# Designing a minibinder against LacA

The target was the putative galactose-6-phosphate isomerase subunit LacA from Selenomonadales.

Target sequence: MKVALAANDAGAELKESIQEYLTGKGYEIEDFSHEDIFTATENVVEAIQKQGITRGIVIDDYGVAPFMIAAKHHGIVCAPTYEDYTSSMTRRHNSTQIITLGAKVTAEDLSCRLAENFVKTEYDGGRHQIRIDMLNREL

Starting binder: SISFRGYSGAQLLELATGSPIAARALAASPVLSREELLAFLRLFRRYKVAEVRELEERIRNGDDSPETRRDLAEAREYLAVIEELIAAAQ

Predicted starting complex, target first:
């Protein structure tokens, strides 16, 4: 399985660690990094929308900017990810296409584990869609 | 659907049901104004209050497992972090 991976300068060292970790686990990585987090994130979104890649990981200092950028794209499901999943978070992440990581928030070893758990989780769009509909009704 | 600063309900759900560390990252990041941060945190609070209520009801109705109690404790901790961050941003 091919994984889209990107970082800006603030996330670059963590990205290198994640790339080494995932390639050591047998994943193929395509790197879309750019000094500008907007460009890096847009590259990953395009990979998912148009290039047949199903999973993306974008890294900067806090993971907030890439989440906000990706979240504005129709049909893109992006989650900021900072810790091991609870049962409820695990049930949601089956539908997530992009996670973001914060190099200033989450340690290297944990970030690698979060990335692996993300990319190995099978897609389940039905469950996530149900929660999205509930949120829309309440807003 | 309702948007907030152009975000879809799906993306708001991911923020609202994420970990308490996500709330702290939002508060630490320079990308949100104080007003935007407060709006997100108040949305998080609304969803976490609903989750706490649901878990409390499940326990009252006999679904009183160690897992249900752990989920409730985690939801309460998350809500406490949200309240802390709202108070700091007001």
């Amino acid at each position: 399985m091919k994984v889209a991976l990107a970082a800006n300068d603030a996330g670059a060292e963590l990205k290198e660690s994640i790339q080494e970790y995932l390639t050591g686990k047998g994943y193929e990585i395509e790197d879309f990094s750019h000094e500008d987090i907007f460009t890096a994130t847009e590259n990953v979104v395009e990979a998912i929308q148009k290039q047949g890649i199903t999973r993306g990981i974008v890294i900067d200092d806090y993971g907030v900017a890439p989440f906000m950028i990706a979240a504005k794209h129709h049909g893109i499901v992006c989650a900021p990810t900072y810790e091991d999943y609870t049962s409820s978070m695990t049930r949601r992440h089956n539908s997530t296409q992009i996670i973001t990581l914060g190099a200033k928030v989450t340690a290297e070893d944990l970030s690698c584990r979060l990335a692996e758990n993300f990319v190995k989780t099978e897609y389940d769009g039905g469950r996530h869609q149900i929660r999205i509909d509930m949120l829309n009704r309440e807003l | 659907s309702i948007s907030f600063r152009g975000y879809s309900g799906a993306q708001l759900l991911e923020l609202a049901t994420g970990s308490p560390i996500a709330a702290r990252a939002l508060a630490a990041s320079p990308v949100l104004s104080r007003e935007e941060l407060l709006a997100f945190l108040r949305l998080f609070r609304r969803y976490k209050v609903a989750e706490v209520r649901e878990l409390e009801e499940r326990i009252r109705n006999g679904d009183d497992s160690p897992e249900t109690r752990r989920d409730l404790a985690e939801a309460r901790e998350y809500l406490a972090v949200i309240e802390e961050l709202i108070a700091a941003a007001q």

All structures and binding effects here are computed predictions, and experiments might show something different.

## 1. Leucine 13 to valine

Leu13, in the binder's first helix, rested against target Leu135. With valine there, the binder was predicted to grip the target about the same, so the starting design remained the running best. Val13 made no lasting contact, suggesting that this leucine contact contributed little.

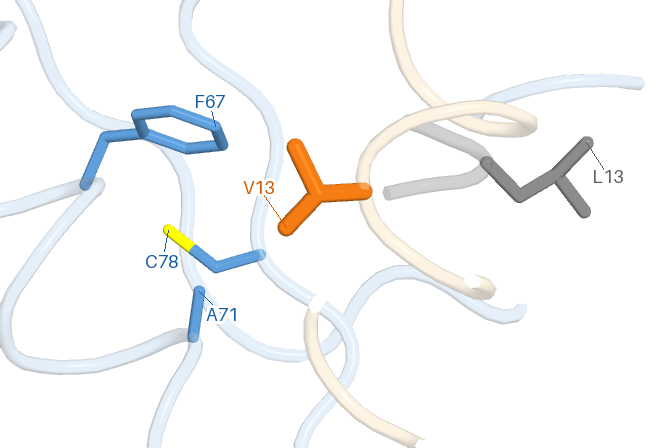
Leucine 13 to valine near target Phe67, Ala71 and Cys78, with the old binder overlaid on the new pose (old side chain gray, new orange, target blue). These views use one predicted model apiece and draw its polar contacts as dashes; the text follows the consensus of the predictions, so the two can differ.

## 2. Leucine 12 to methionine

Next door, binder Leu12 grazed target Leu135 and Leu139. The predicted outcome of methionine was no real change in binding, and it was not kept. Met12 settled against both leucines, but binder Thr17 stopped packing against target Arg92, perhaps offsetting the gain.

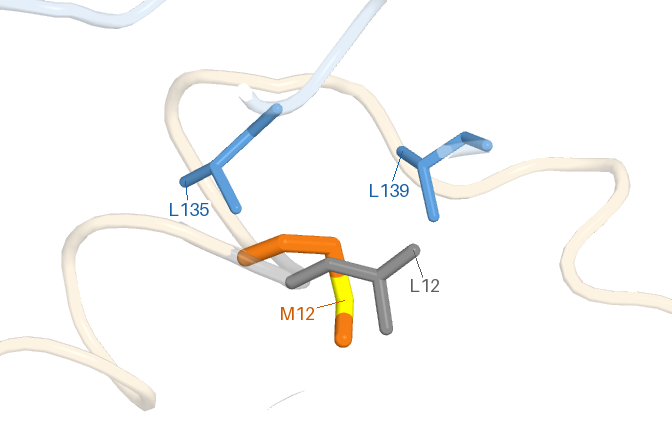
Leucine 12 to methionine, with target Leu135 and Leu139.

## 3. Leucine 15 to phenylalanine

Leu15, also in the first helix, touched target Phe67. Phenylalanine was predicted to stabilize binding, and this variant became the running best. Phe15 reached target Val64 and Pro80 as well as Phe67, while binder Pro30 met target Tyr62. The broad ring probably covered this hydrophobic patch more fully.

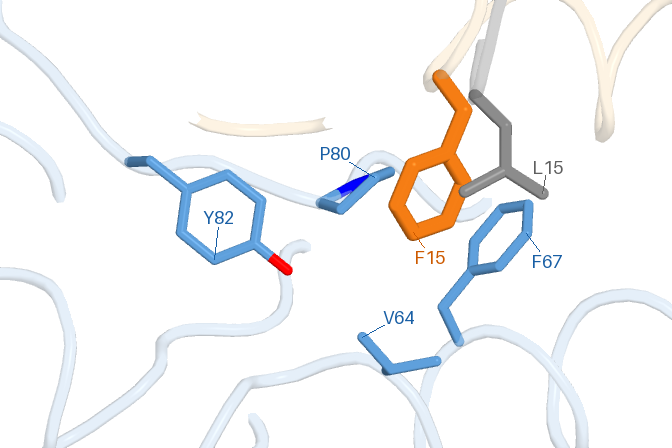
Leucine 15 to phenylalanine, with target Val64, Phe67, Pro80 and Tyr82.

## 4. Glutamine 11 to tyrosine

Gln11, in the first helix, touched target Ala71 and hydrogen-bonded to the target backbone at Ile76 and Cys78. With tyrosine, the binder was expected to grip worse, and the mutation was dropped. No reliable pose emerged, but a bulky ring would plausibly struggle to replace an amide that can both donate and accept hydrogen bonds.

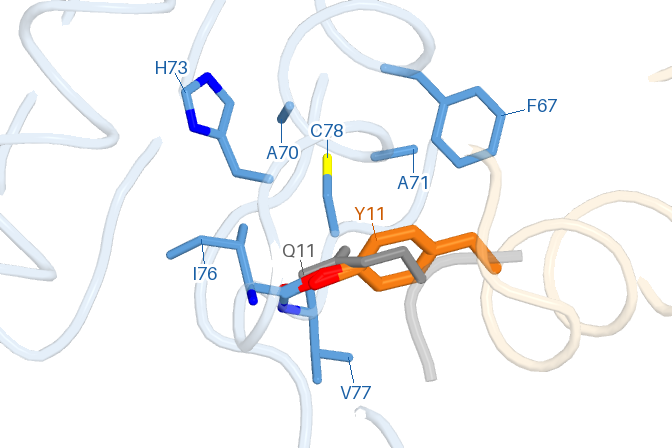
Glutamine 11 to tyrosine, near target Ala71, Ile76 and Cys78.

## 5. Glutamate 14 to serine, leucine 43 to isoleucine

In the first helix, Glu14 lay against target Cys78 and Ala79 and hydrogen-bonded to His128. Leu43, in the third, brushed target Leu139. The computed outcome was no real change in binding, so neither mutation was kept. Ser14 retained only Ala79, Ile43 had no steady partner, and the pose shifted, shedding contacts at binder positions 9, 10 and 13. Glutamate's hydrogen bond appeared dispensable.

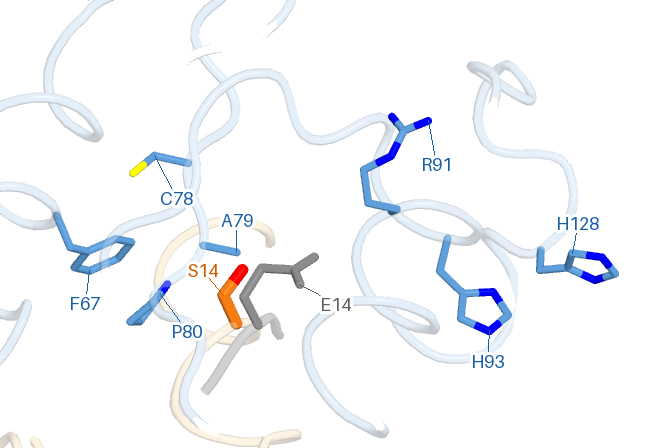
Glutamate 14 to serine, near target Cys78, Ala79 and His128.

## 6. Aspartate 71 to tyrosine

Asp71, in the binder's fourth helix, skimmed target Ser87 and Arg127. Tyrosine was modelled as neutral for binding, and the running best stood. The ring lay against target Ser87 and Ser88, but binder Glu14 lost its bond to target His128. Extra surface here seemed to buy little.

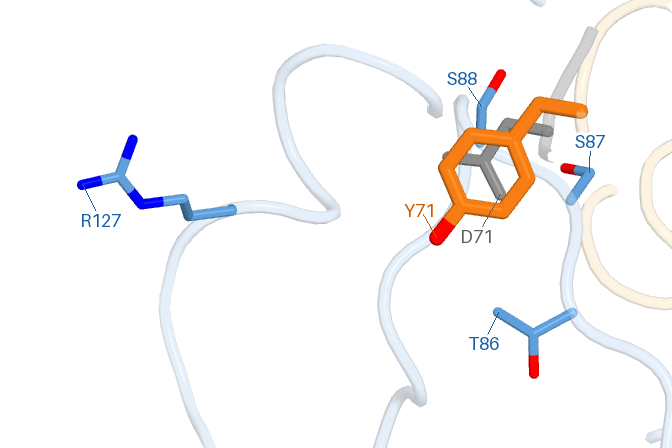
Aspartate 71 to tyrosine, near target Ser87, Ser88 and Arg127.

## 7. Serine 29 to phenylalanine

Ser29, in a binder loop, nestled against target Tyr62 and Val64. With phenylalanine, the predicted grip was far worse, and the variant was set aside. It could not be placed with confidence, possibly because a spot that fitted serine had no room for a ring.

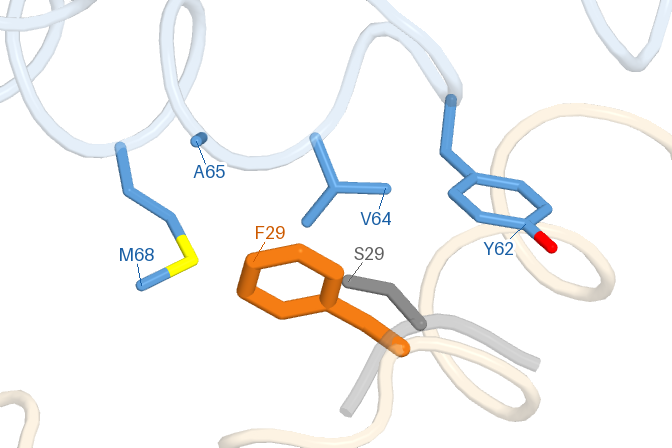
Serine 29 to phenylalanine, near target Tyr62 and Val64.

## 8. Glycine 18 to tyrosine, proline 20 to lysine

The binder's loop residue Gly18 had no stable target contact, and Pro20, in the second helix, just reached target Glu83. The predicted outcome was a loss of binding, and both mutations were discarded. Neither new side chain engaged the target, and binder Leu13 and Glu14 lost hold of target His128. Glycine and proline both shape turns, so replacing them may have disturbed the neighboring helix.

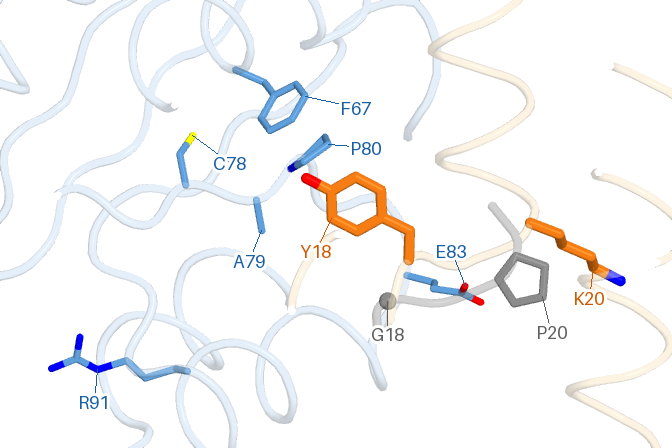
Glycine 18 to tyrosine and proline 20 to lysine, near target Pro80, Glu83 and Arg91.

## 9. Valine 31 to phenylalanine

Val31, in the loop after the binder's second helix, touched target Val64 and Ala65. Phenylalanine was computed to stabilize binding and joined Phe15 in the running best. Phe31 covered target Ala65, Met68 and Ile69, while binder Leu26 picked up Val64. The larger side chain likely reached more of this target helix's greasy face.

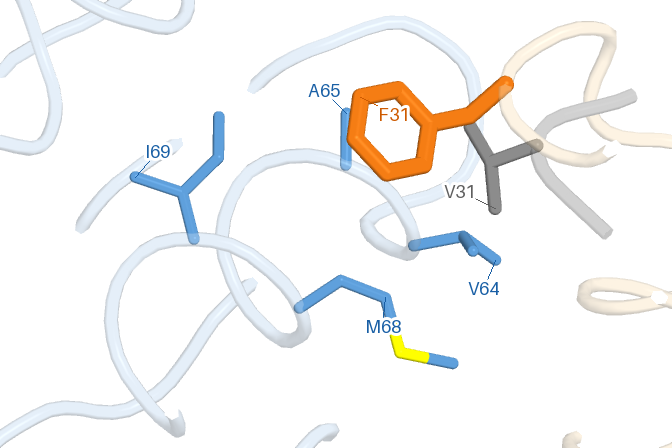
Valine 31 to phenylalanine, with target Val64, Ala65, Met68 and Ile69.

## 10. Serine 8 to alanine, serine 19 to lysine

Both serines sat in binder loops: Ser8 grazed target Leu139, and Ser19 hydrogen-bonded to target Glu83. With these mutations, the binder was predicted to grip far worse, and neither was kept. Both new residues lacked steady contacts, although lysine's charge might have suited Glu83. Losing serine's short hydrogen bond was a plausible cause, but the mutations were not tested separately.

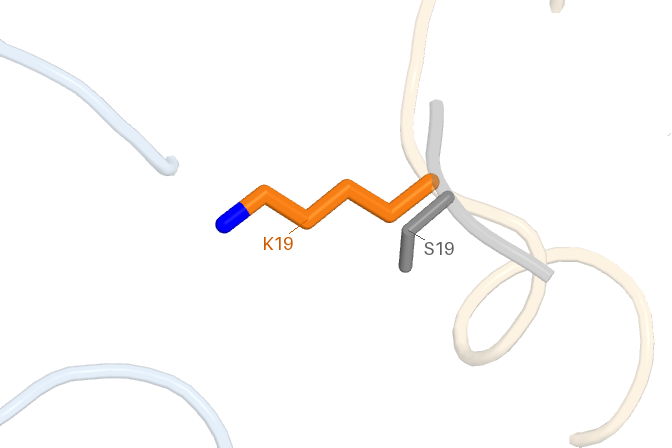
Serine 19 to lysine, with the old binder overlaid on the new pose and no target residue near enough to draw.

## 11. Alanine 10 to methionine, leucine 26 to lysine

Ala10, in the first helix, lightly touched target Ile132, Leu135 and Asn136, while Leu26, in the second, leaned on target Val64. The modelled outcome was a large loss of binding, leaving the running best unchanged. No dependable pose was found. Methionine may have crowded its site, or lysine may have put a charge against a hydrophobic surface.

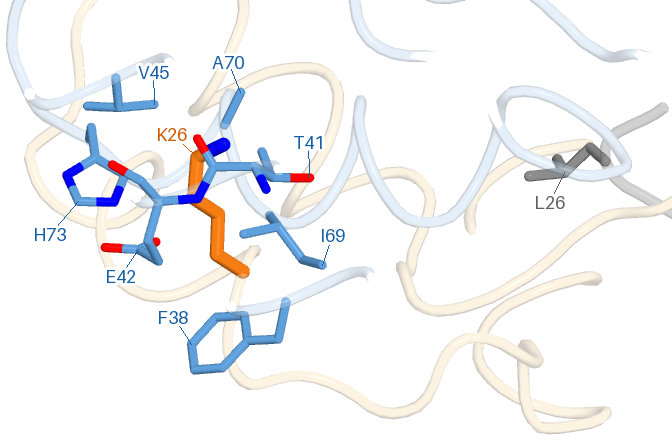
Leucine 26 to lysine, with the variant overlaid on the earlier pose, near target Phe38, Glu42 and Ile69.

## 12. Isoleucine 2 to phenylalanine, glutamate 14 to asparagine

Ile2, in the binder's opening loop, touched target Leu139, and Glu14 by now rested on target Phe67. The pair was predicted to stabilize binding and entered the running best. Phe2 spanned target Leu135 and Leu139. Asn14 hydrogen-bonded to the backbone of target Cys78 and lay against Ala79 and His93. Wider hydrophobic cover, an amide suited to the target's strand, or both could explain the gain.

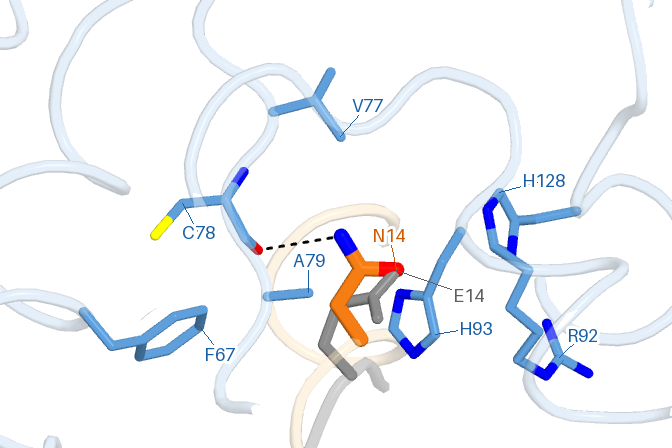
Glutamate 14 to asparagine, near target Phe67, Cys78, Ala79 and His93.

## 13. Alanine 22 to isoleucine, glutamate 74 to glutamine

Ala22, in the second helix, sat against target Tyr82, and Glu74, in the fourth, against target Thr86. With both replaced, the expected grip was worse, and the variant was dropped. Ile22 added Thr86, while Gln74 moved to target Tyr85. Among other rearrangements, binder Glu67 lost its salt bridge to target Arg91. The bulkier isoleucine may have nudged the binder, though the contacts gave no clear cause.

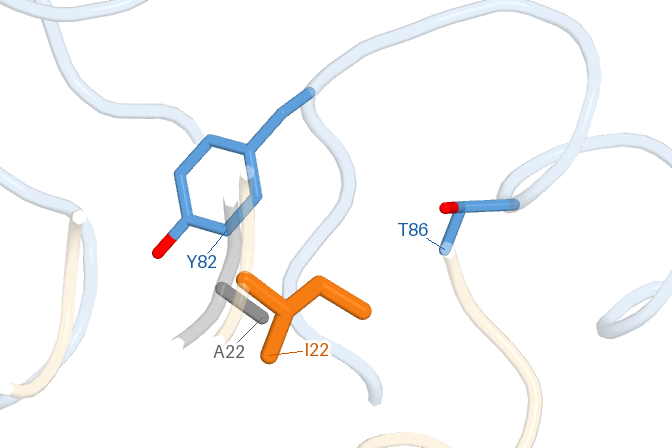
Alanine 22 to isoleucine, with target Tyr82 and Thr86.

## 14. Phenylalanine 15 to leucine, glutamate 54 to leucine

Binder Phe15 lay on target Phe67 and Pro80, and Glu54, in the third helix, on target Met134. The computed outcome was a loss of binding, so the running best stood. Leu15 kept both partners, and Leu54 added target Glu138. Variant 3 suggested that losing the ring was costly, though Leu54 may have contributed.

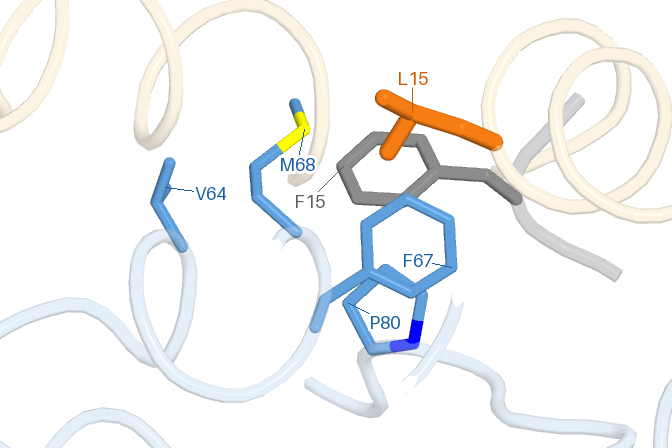
Phenylalanine 15 to leucine, with target Val64, Phe67, Met68 and Pro80.

## 15. Serine 1 to asparagine, serine 29 to isoleucine

Ser1, at the binder's tip, brushed target Asn136, while Ser29 still sat against target Tyr62 and Val64. The pair was predicted to be strongly destabilizing for binding and was discarded. The pose was uncertain, as in variant 7, which pointed to crowding at position 29 without excluding a role for Asn1.

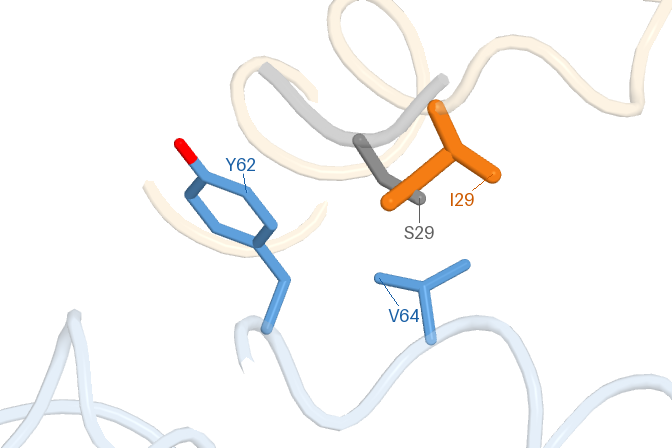
Serine 29 to isoleucine, with target Tyr62 and Val64.

## 16. Glycine 9 to alanine, glutamine 11 to asparagine

In the first helix, Gly9 skimmed target Leu135, and Gln11 touched target Ala71 and bonded to the backbone of Ile76 and Cys78. With these mutations, the binder was predicted to grip far better and became the running best. Asn11 kept those contacts and added target Phe67, while Ala9 only grazed the target. Binder Ala10 gained target Val77 and His93. The shorter amide may have drawn the helix closer, and alanine may have steadied it, but neither was tested alone.

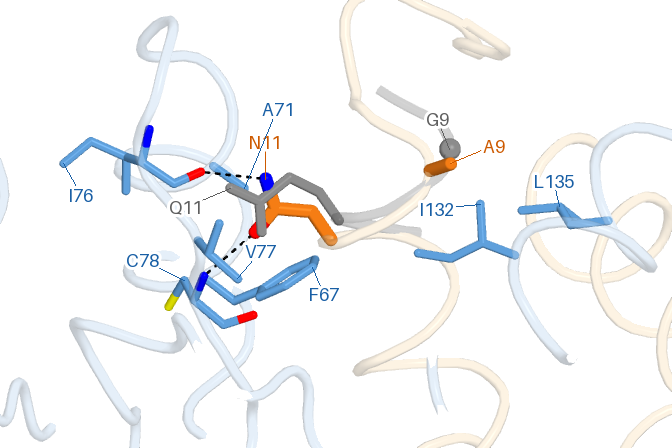
Glutamine 11 to asparagine and glycine 9 to alanine, near target Phe67, Ile76, Cys78 and Leu135.

## 17. Alanine 10 to isoleucine, phenylalanine 31 to isoleucine

Binder Ala10 touched target Val77 and His93, and binder Phe31 covered target Ala65, Met68 and Ile69. The predicted outcome was a loss of binding, and neither mutation was kept. Ile10 traded His93 for target Ile132, Ile31 traded Ile69 for target Val64, and binder Arg5 lost its backbone hydrogen bond to target Lys72. Isoleucine may have been too bulky at position 10, too short at 31, or both.

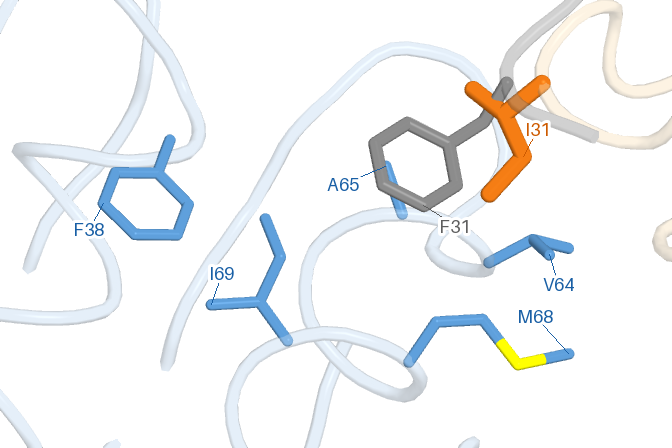
Phenylalanine 31 to isoleucine, near target Val64, Ala65, Met68 and Ile69.

## 18. Tyrosine 47 to phenylalanine, aspartate 71 to asparagine

Tyr47, in the third helix, rested on target Arg131 and Leu135, and binder Asp71 now formed a salt bridge with target Arg91. The pair was modelled as neutral for binding and was not kept. Phe47 touched target Leu135 and Leu139, while Asn71 hydrogen-bonded to Arg91. Neither the hydroxyl nor the charge seemed essential.

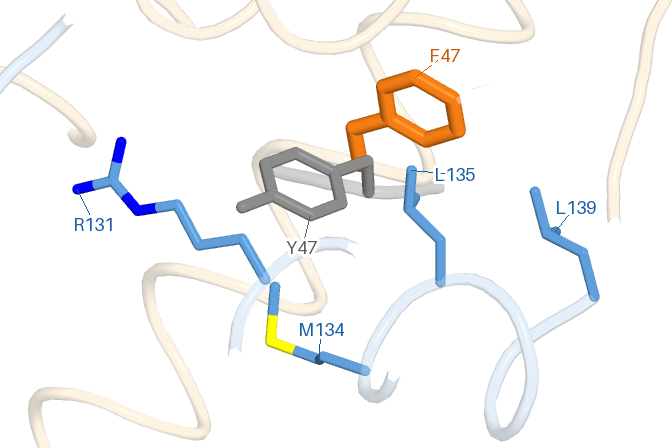
Tyrosine 47 to phenylalanine, with target Arg131, Met134, Leu135 and Leu139.

## The overall best

Variant 16 was the overall best, predicted to bind far better than the start. It carried phenylalanine at positions 2, 15 and 31, alanine at 9, and asparagine at 11 and 14.

Final binder: SFSFRGYSAANLLNFATGSPIAARALAASPFLSREELLAFLRLFRRYKVAEVRELEERIRNGDDSPETRRDLAEAREYLAVIEELIAAAQ

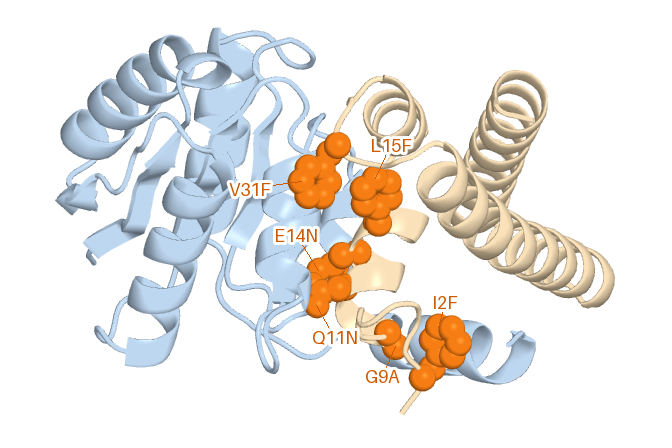
The final complex, with the target pale blue, the binder pale orange and side chains that differ from the start as orange spheres.

## What this target wants

The predictions favored short amides at binder positions 11 and 14, hydrogen-bonding to the target backbone around Ile76 and Cys78, with small alanines nearby at 9 and 10. They also favored aromatic rings on hydrophobic patches: position 15 on target Phe67 and Pro80, position 31 on target Ala65, Met68 and Ile69, and position 2 on target Leu135 and Leu139. Only the gains at 15 and 31 were isolated by single mutations.

The predictions argued most directly against large rings at binder positions 11 and 29. Paired mutations suggested also preserving the binder's Gly18, Ser19 and Pro20 turn, keeping positions 10 and 22 small, and avoiding a charge at 26.